# Minibinder variants against a Thermaceae nucleotidyltransferase domain-containing protein

Target sequence, possibly a single domain of the protein: MGWLEAVRERLGAMGVERVYLFGSHARGTATRRSDLDLLVLWETDLPPLERIGQVLWALRDLPFAVEAVILTPQEFANRRELPFLRGVMKEAKLIYECGETAA

Starting minibinder, 90 residues: NKKEELEEIKFPIRLVMFPNGEKVGLANKALEKEIKKAKSPKEVAKIMKKKIKKVFKNVKYISESYEKEKYDGYEYWIIRLNYTLKKPKQ

Predicted structure:
Amino acid sequence: MGWLEAVRERLGAMGVERVYLFGSHARGTATRRSDLDLLVLWETDLPPLERIGQVLWALRDLPFAVEAVILTPQEFANRRELPFLRGVMKEAKLIYECGETAA
Amino acid sequence: NKKEELEEIKFPIRLVMFPNGEKVGLANKALEKEIKKAKSPKEVAKIMKKKIKKVFKNVKYISESYEKEKYDGYEYWIIRLNYTLKKPKQ
């Protein structure tokens, strides 16, 4: 329960397509000082800073500094071969996908 | 009509910069064009600080940091801009 459920519920309510956890929390090596690293796939026309603002606001009361990489599905498809995203996807854990819960 | 009660939240911005000018996390076409001219992570941060102030009215700059990382033979920069943001309580 707790922060994982909050991330799923709140970002899901915003209409994101997928949320991946990466970094130390995905590896199981997180400490109390670790950022919460999220890759969010979101079909939106919002400019990038507005995407970040909405995600951070939704998660503002979590006990972590949230660092989010927020891409549309098309942006992700175009960039998934970049070394950074390849590295992310090697360790990423899907924690939310739209349509996951009973609707 | 006094000031409404506000809460202050952590507002970290993370940018990833590759040597070839590709950025992840905040890339869009208009932003890419402006940032593409930047030759260093400090130049990227300068551009982004201006954009952040235009987009968010109640931000307070705290600090910035730069970290060079290697992955699979590629070097890239992680740029962290730390702010707080004041928003009305809900």

The site on this nucleotidyltransferase domain-containing protein combined hydrophobic and charged surfaces. A target helix carrying P48, L49, G53, L56 and W57 met the binder's first strand, second helix and nearby loops. Another hydrophobic patch, target L82, P83 and F84, lay against the binder's strands. The target also offered acidic D35, D37 and E67 and basic R60, R79 and R86.

All structures and binding effects described here were computed, and only experiments could confirm them. Each design was made from the running best, initially the starting sequence, and compared with it. Substitutions are always in the binder, and target residues are identified as such.

1. Y71→D replaced a third-strand tyrosine that rested against target G87. The substitution was predicted to be harmless, with no real gain, and the running best stayed. Aspartate made no lasting target contact. Elsewhere, binder L26 reached target V69, while binder E22 and Y76 left target L82 and F84, respectively. The tyrosine ring appeared dispensable.

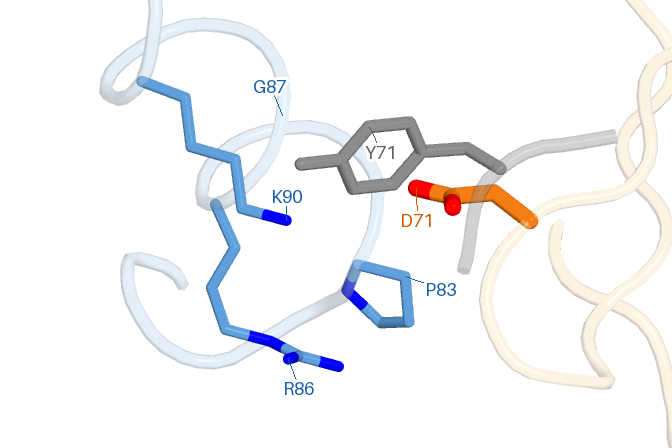
Y71→D near target P83, R86, G87 and K90, with the old side chain gray, the new one orange and the target residues blue. Each close-up shows one of several predicted models, with close polar atoms joined by dashes; the discussion ignores those that don't recur across predictions.

2. I13→R + R14→L + Y76→I altered the first and fourth strands. Binder I13 had grazed target I52, binder R14 had formed salt bridges with target D37 and E67, and binder Y76 had lain against target F84. The design ranked lower and was dropped. It could not be placed reliably on the target. Removing the salt bridges was a plausible cause, though the added charge at 13 or the missing ring at 76 could also have mattered.

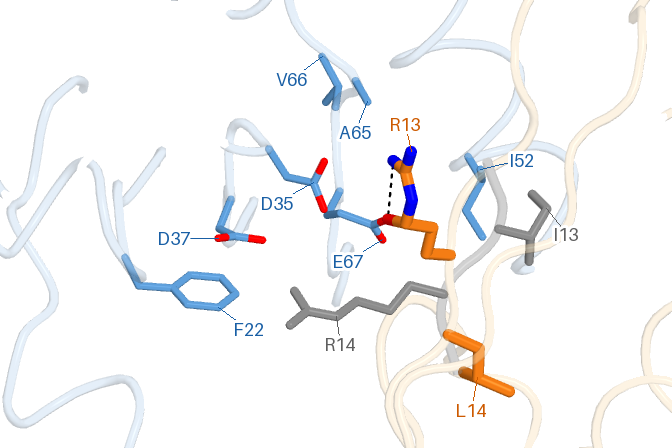
I13→R and R14→L, with target residues including D37, I52 and E67.

3. R14→E reversed the charge of the arginine paired with target D37 and E67. Predicted affinity fell, so arginine stayed. No dependable model of the complex emerged, but a glutamate facing these carboxylates would probably exchange attraction for repulsion.

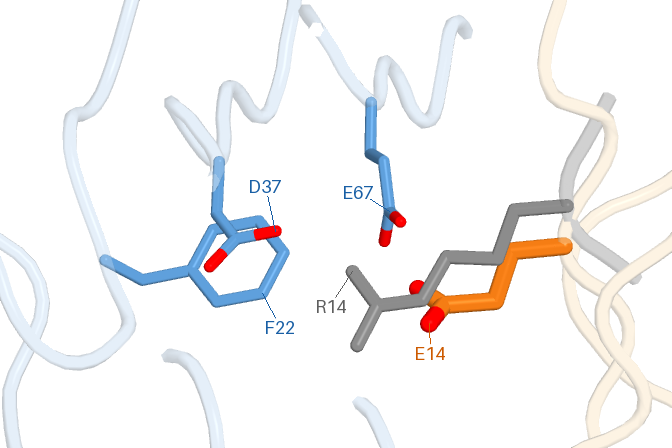
R14→E beside target F22, D37 and E67.

4. F56→S put a small polar residue in the loop after the second helix, where phenylalanine had covered target L49 and G53. Predicted binding was weaker, and serine was not kept. The binder's position was uncertain. Glycine leaves an open spot on a helix where a ring can lie flat, and serine was probably too small to cover it.

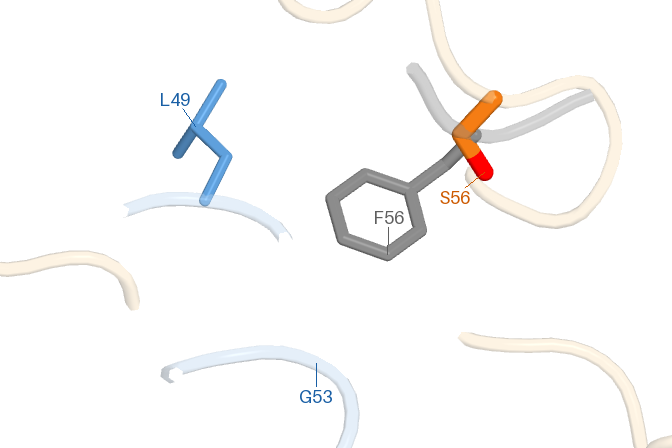
F56→S, overlaid on the earlier design's pose, with target L49 and G53.

5. F11→L + R14→N + E32→R changed a ring lying on target G53 and L56, the arginine bridging to target D37 and E67, and a first-helix glutamate paired with target R79. This design ranked far lower and was discarded. Its contacts could not be assigned with confidence. Asparagine cannot form salt bridges, and binder R32 might have repelled target R79, but the share of each substitution was unresolved.

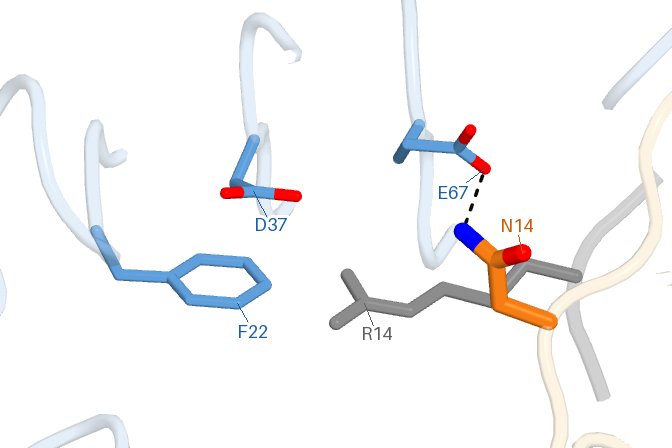
R14→N with target F22, D37 and E67.

6. R14→Y placed an aromatic residue where arginine had engaged target D37 and E67. The variant was predicted to bind more weakly and was set aside. It had no well-defined placement. Tyrosine is long and can donate a hydrogen bond, yet it did not stand in for arginine, which suggested that this acidic patch favored a positive charge.

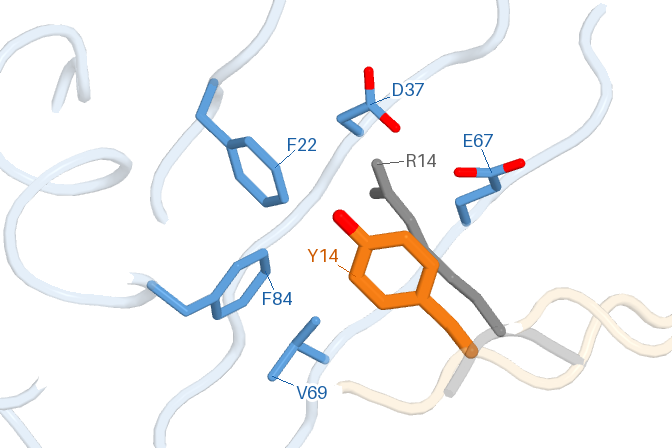
R14→Y among target F22, D37, E67, V69 and F84.

7. L26→K + E43→D + K87→E involved a loop leucine touching target P48, a second-helix glutamate with no persistent target contact, and a fourth-strand lysine lying along target W57. The combination was predicted to be harmful and was not carried forward. The complex was too uncertain to interpret. Lysine can interact favorably with a tryptophan ring in a way glutamate cannot, but that was only one candidate explanation.

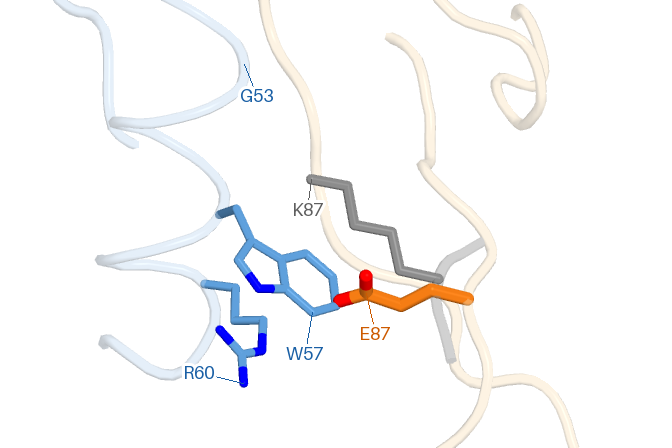
K87→E, superimposed on the earlier design's pose, near target G53, W57 and R60.

8. L26→K alone replaced the leucine next to target P48. It ranked lower than the running best, which remained the starting sequence. Again no trustworthy arrangement was obtained. Lysine may have been poorly accommodated near hydrophobic target P48 and L49 and positively charged target R79. It could therefore have contributed to the result of design 7, without clearing the other substitutions there.

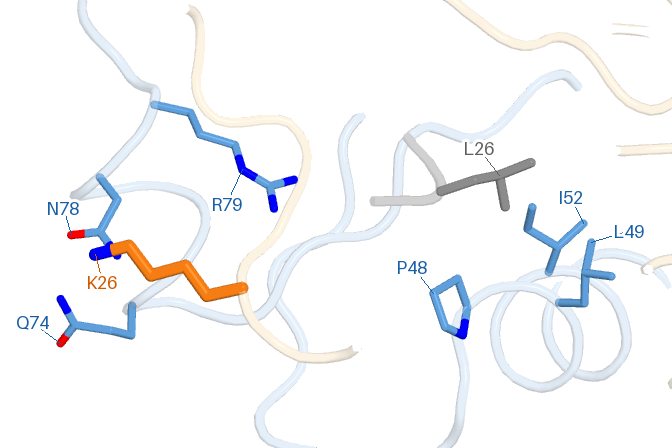
L26→K, overlaid on the earlier design's pose, with target residues including P48, L49 and R79.

9. P12→I + M48→Y + Y74→L changed a first-strand proline that skimmed target L56, A65 and V66, a second-helix methionine on target L49, and a fourth-strand tyrosine on target P83. Predicted affinity was essentially unchanged, and none was adopted. Binder I12 settled against target A65 and E67, while binder Y48 and L74 kept their predecessors' partners. Gains elsewhere, such as binder F18 meeting target L82, may have offset losses, including the salt bridge from binder E32 to target R79.

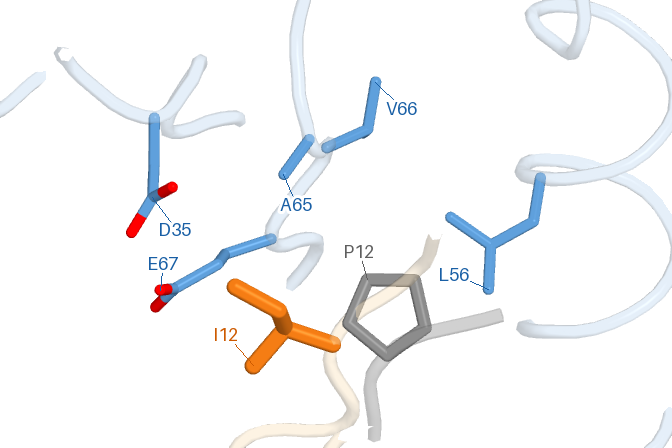
P12→I beside target D35, L56, A65, V66 and E67.

10. F11→W + F18→V + M48→W enlarged the ring on target G53 and L56, shrank the first-strand residue on target P83 and F84, and added bulk at the contact with target L49. Predicted affinity fell, and the design was dropped. Its binding geometry was unresolved. Crowding by either tryptophan or lost coverage at position 18 could have been responsible.

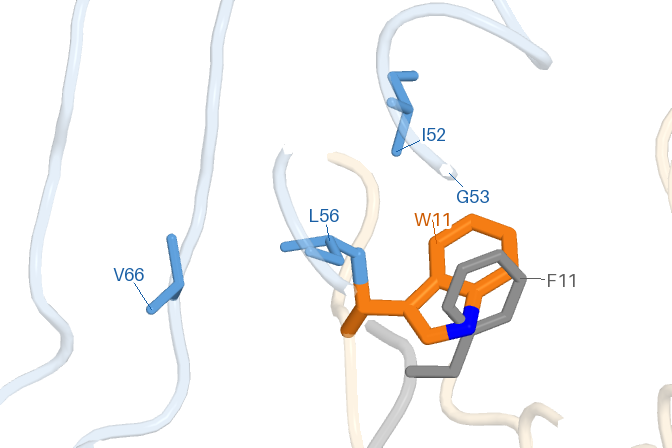
F11→W with target I52, G53, L56 and V66.

11. Y74→E introduced an acid in place of the tyrosine on target P83. Predicted affinity rose, and this design became the running best. Glutamate preserved the contact with target P83 and added a salt bridge to target R86. Its methylene groups apparently sufficed to meet the proline, while its carboxylate supplied a charge pairing unavailable to tyrosine or leucine.

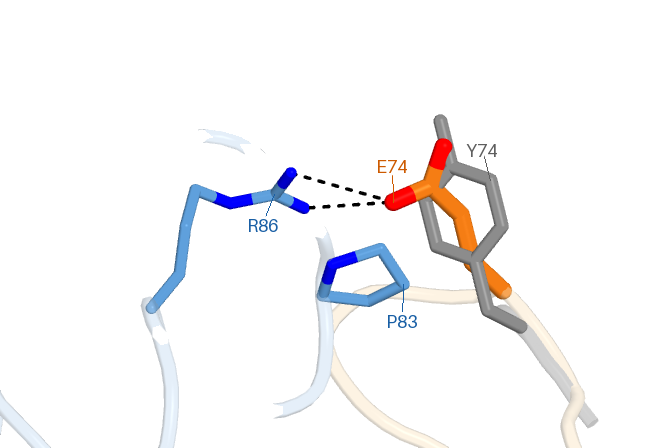
Y74→E next to target P83 and R86.

12. K23→F, made with binder E74 in place, replaced a second-strand lysine that had no stable target contact. The substitution was predicted to be helpful and joined the running best. Binder F23 formed a backbone hydrogen bond to target R79. Because that bond did not involve the ring, the contacts did not directly explain the preference. Phenylalanine may have steadied the strand in a suitable position.

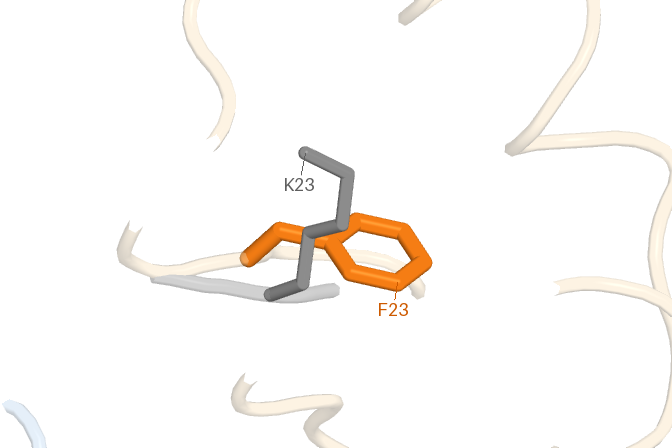
K23→F, with no target residue near enough to be drawn.

13. F11→I exchanged the first-strand phenylalanine, which in the running best touched target I52, G53 and L56. The design was predicted to bind more weakly, so phenylalanine stayed. Isoleucine retained only the contact with target L56. Its shape, branched close to the backbone, may have fitted this face of the helix poorly.

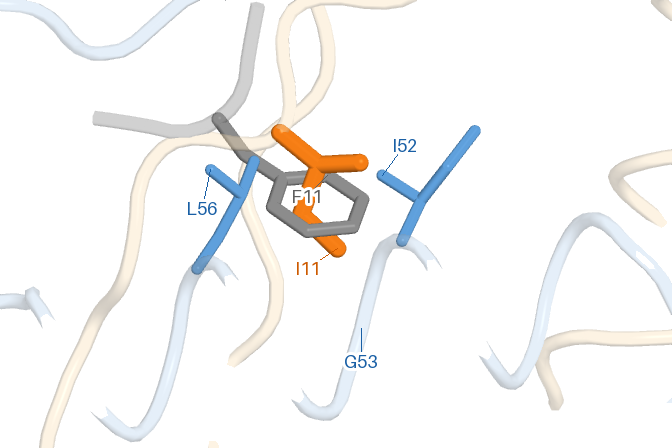
F11→I against target I52, G53 and L56.

14. E7→P + I9→L + E74→D altered a first-strand glutamate paired with target R60, a nearby isoleucine on target W57 and R60, and the glutamate at target P83 and R86. The result ranked lower and was not kept. Binder L9 and D74 maintained their respective contacts, but proline lost the salt bridge, and the backbone hydrogen bond from binder F23 to target R79 disappeared. Proline, which is uncharged and tends to disrupt strands, was a likely contributor, though it was not tested alone.

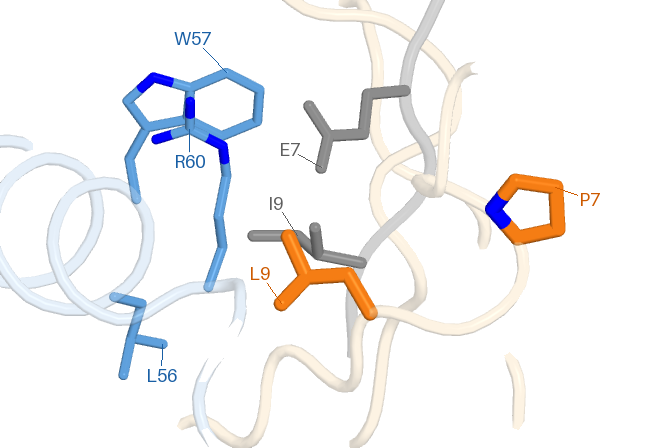
E7→P and I9→L near target L56, W57 and R60.

15. F11→L + F18→Y + N28→D changed the ring on target I52, G53 and L56, the ring on target L82, P83 and F84, and a loop asparagine on target P48. Predicted binding was stronger, and all three entered the running best. Binder Y18 kept the ring contacts and hydrogen-bonded to the backbone of target F84, whereas binder L11 and D28 only brushed their partners. Binder E7, P12 and I13 gained contacts with target W57, L56 and L49, respectively, and binder R14 lost a hydrogen bond to the backbone of target E67. The new hydroxyl or a resettled first strand might have explained the gain. Leucine at 11, also present in design 5, was evidently tolerable in this company.

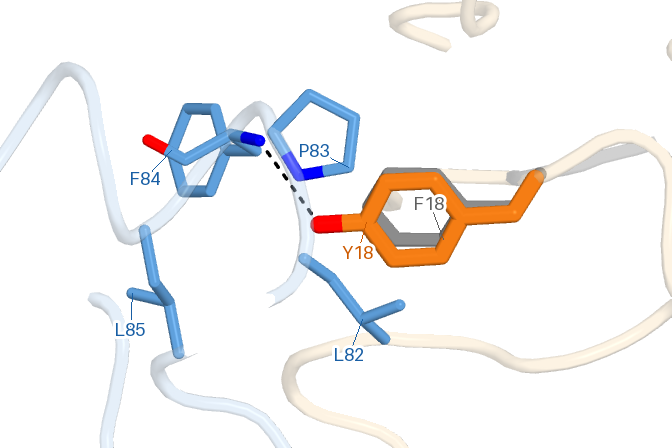
F18→Y with target L82, P83, F84 and L85.

16. V24→I + L26→A + A27→Q modified a second-strand valine on target L71, F84 and L85, the loop leucine now only grazing target P48, and the adjacent alanine on target E75. This design was predicted to bind more tightly and became the running best. Binder I24 touched target R79, F84 and L85, and binder A26 made no sustained contact. Binder Q27 reached across target P48, E75 and R79, hydrogen-bonding to that glutamate. The longer side chains may have filled the interface better, although no single substitution could be credited. Alanine's acceptance at 26 suggested that design 8 had suffered more from adding lysine than from losing leucine.

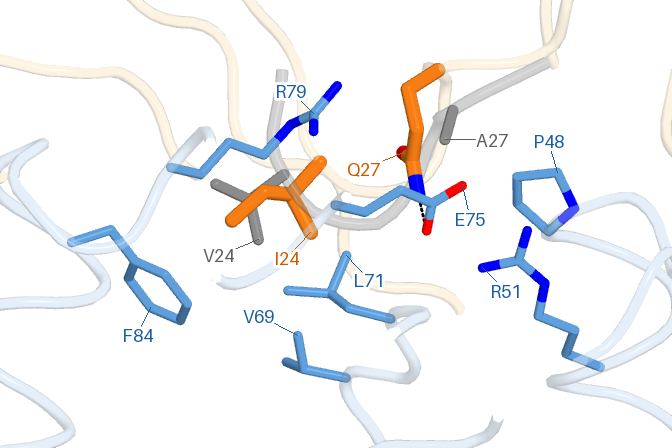
V24→I and A27→Q, with target residues including P48, E75, R79 and F84.

Design 16 was the best overall and ranked far higher than the start, with a confidently predicted interface. It carried F11→L + F18→Y + K23→F + V24→I + L26→A + A27→Q + N28→D + Y74→E.

Final sequence: NKKEELEEIKLPIRLVMYPNGEFIGAQDKALEKEIKKAKSPKEVAKIMKKKIKKVFKNVKYISESYEKEKYDGEEYWIIRLNYTLKKPKQ

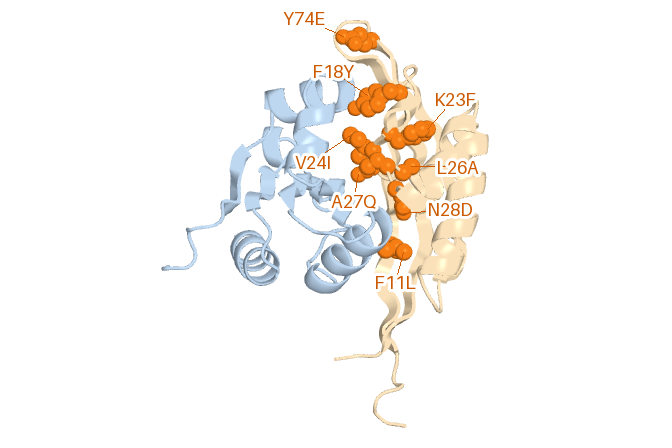
The whole final complex, with the target pale blue, the binder pale orange and side chains that differ from the start as orange spheres.

Overall, the predictions favored hydrophobic coverage supported by complementary charges. In the final model, binder I13, M48, I52, V55 and F56 gathered around target L49, with a ring preferred over serine at 56. Binder V16, Y18, I24, Y76 and I78 covered target F84, although the hydrogen bond from Y18 was no longer seen. Binder I9 and K87 lay against target W57.

Among polar contacts, single substitutions supported arginine at binder position 14 for target D37 and E67, and glutamate at 74 for target R86. Binder E7, E22 and R80 also paired with target R60, R79 and E67, respectively. Phenylalanine was favored at 23, and glutamine at 27, facing target E75, as part of a combination. The predictions argued against removing the positive charge at binder position 14, or placing serine at 56, lysine at 26 or isoleucine at 11, and less certainly against proline at 7.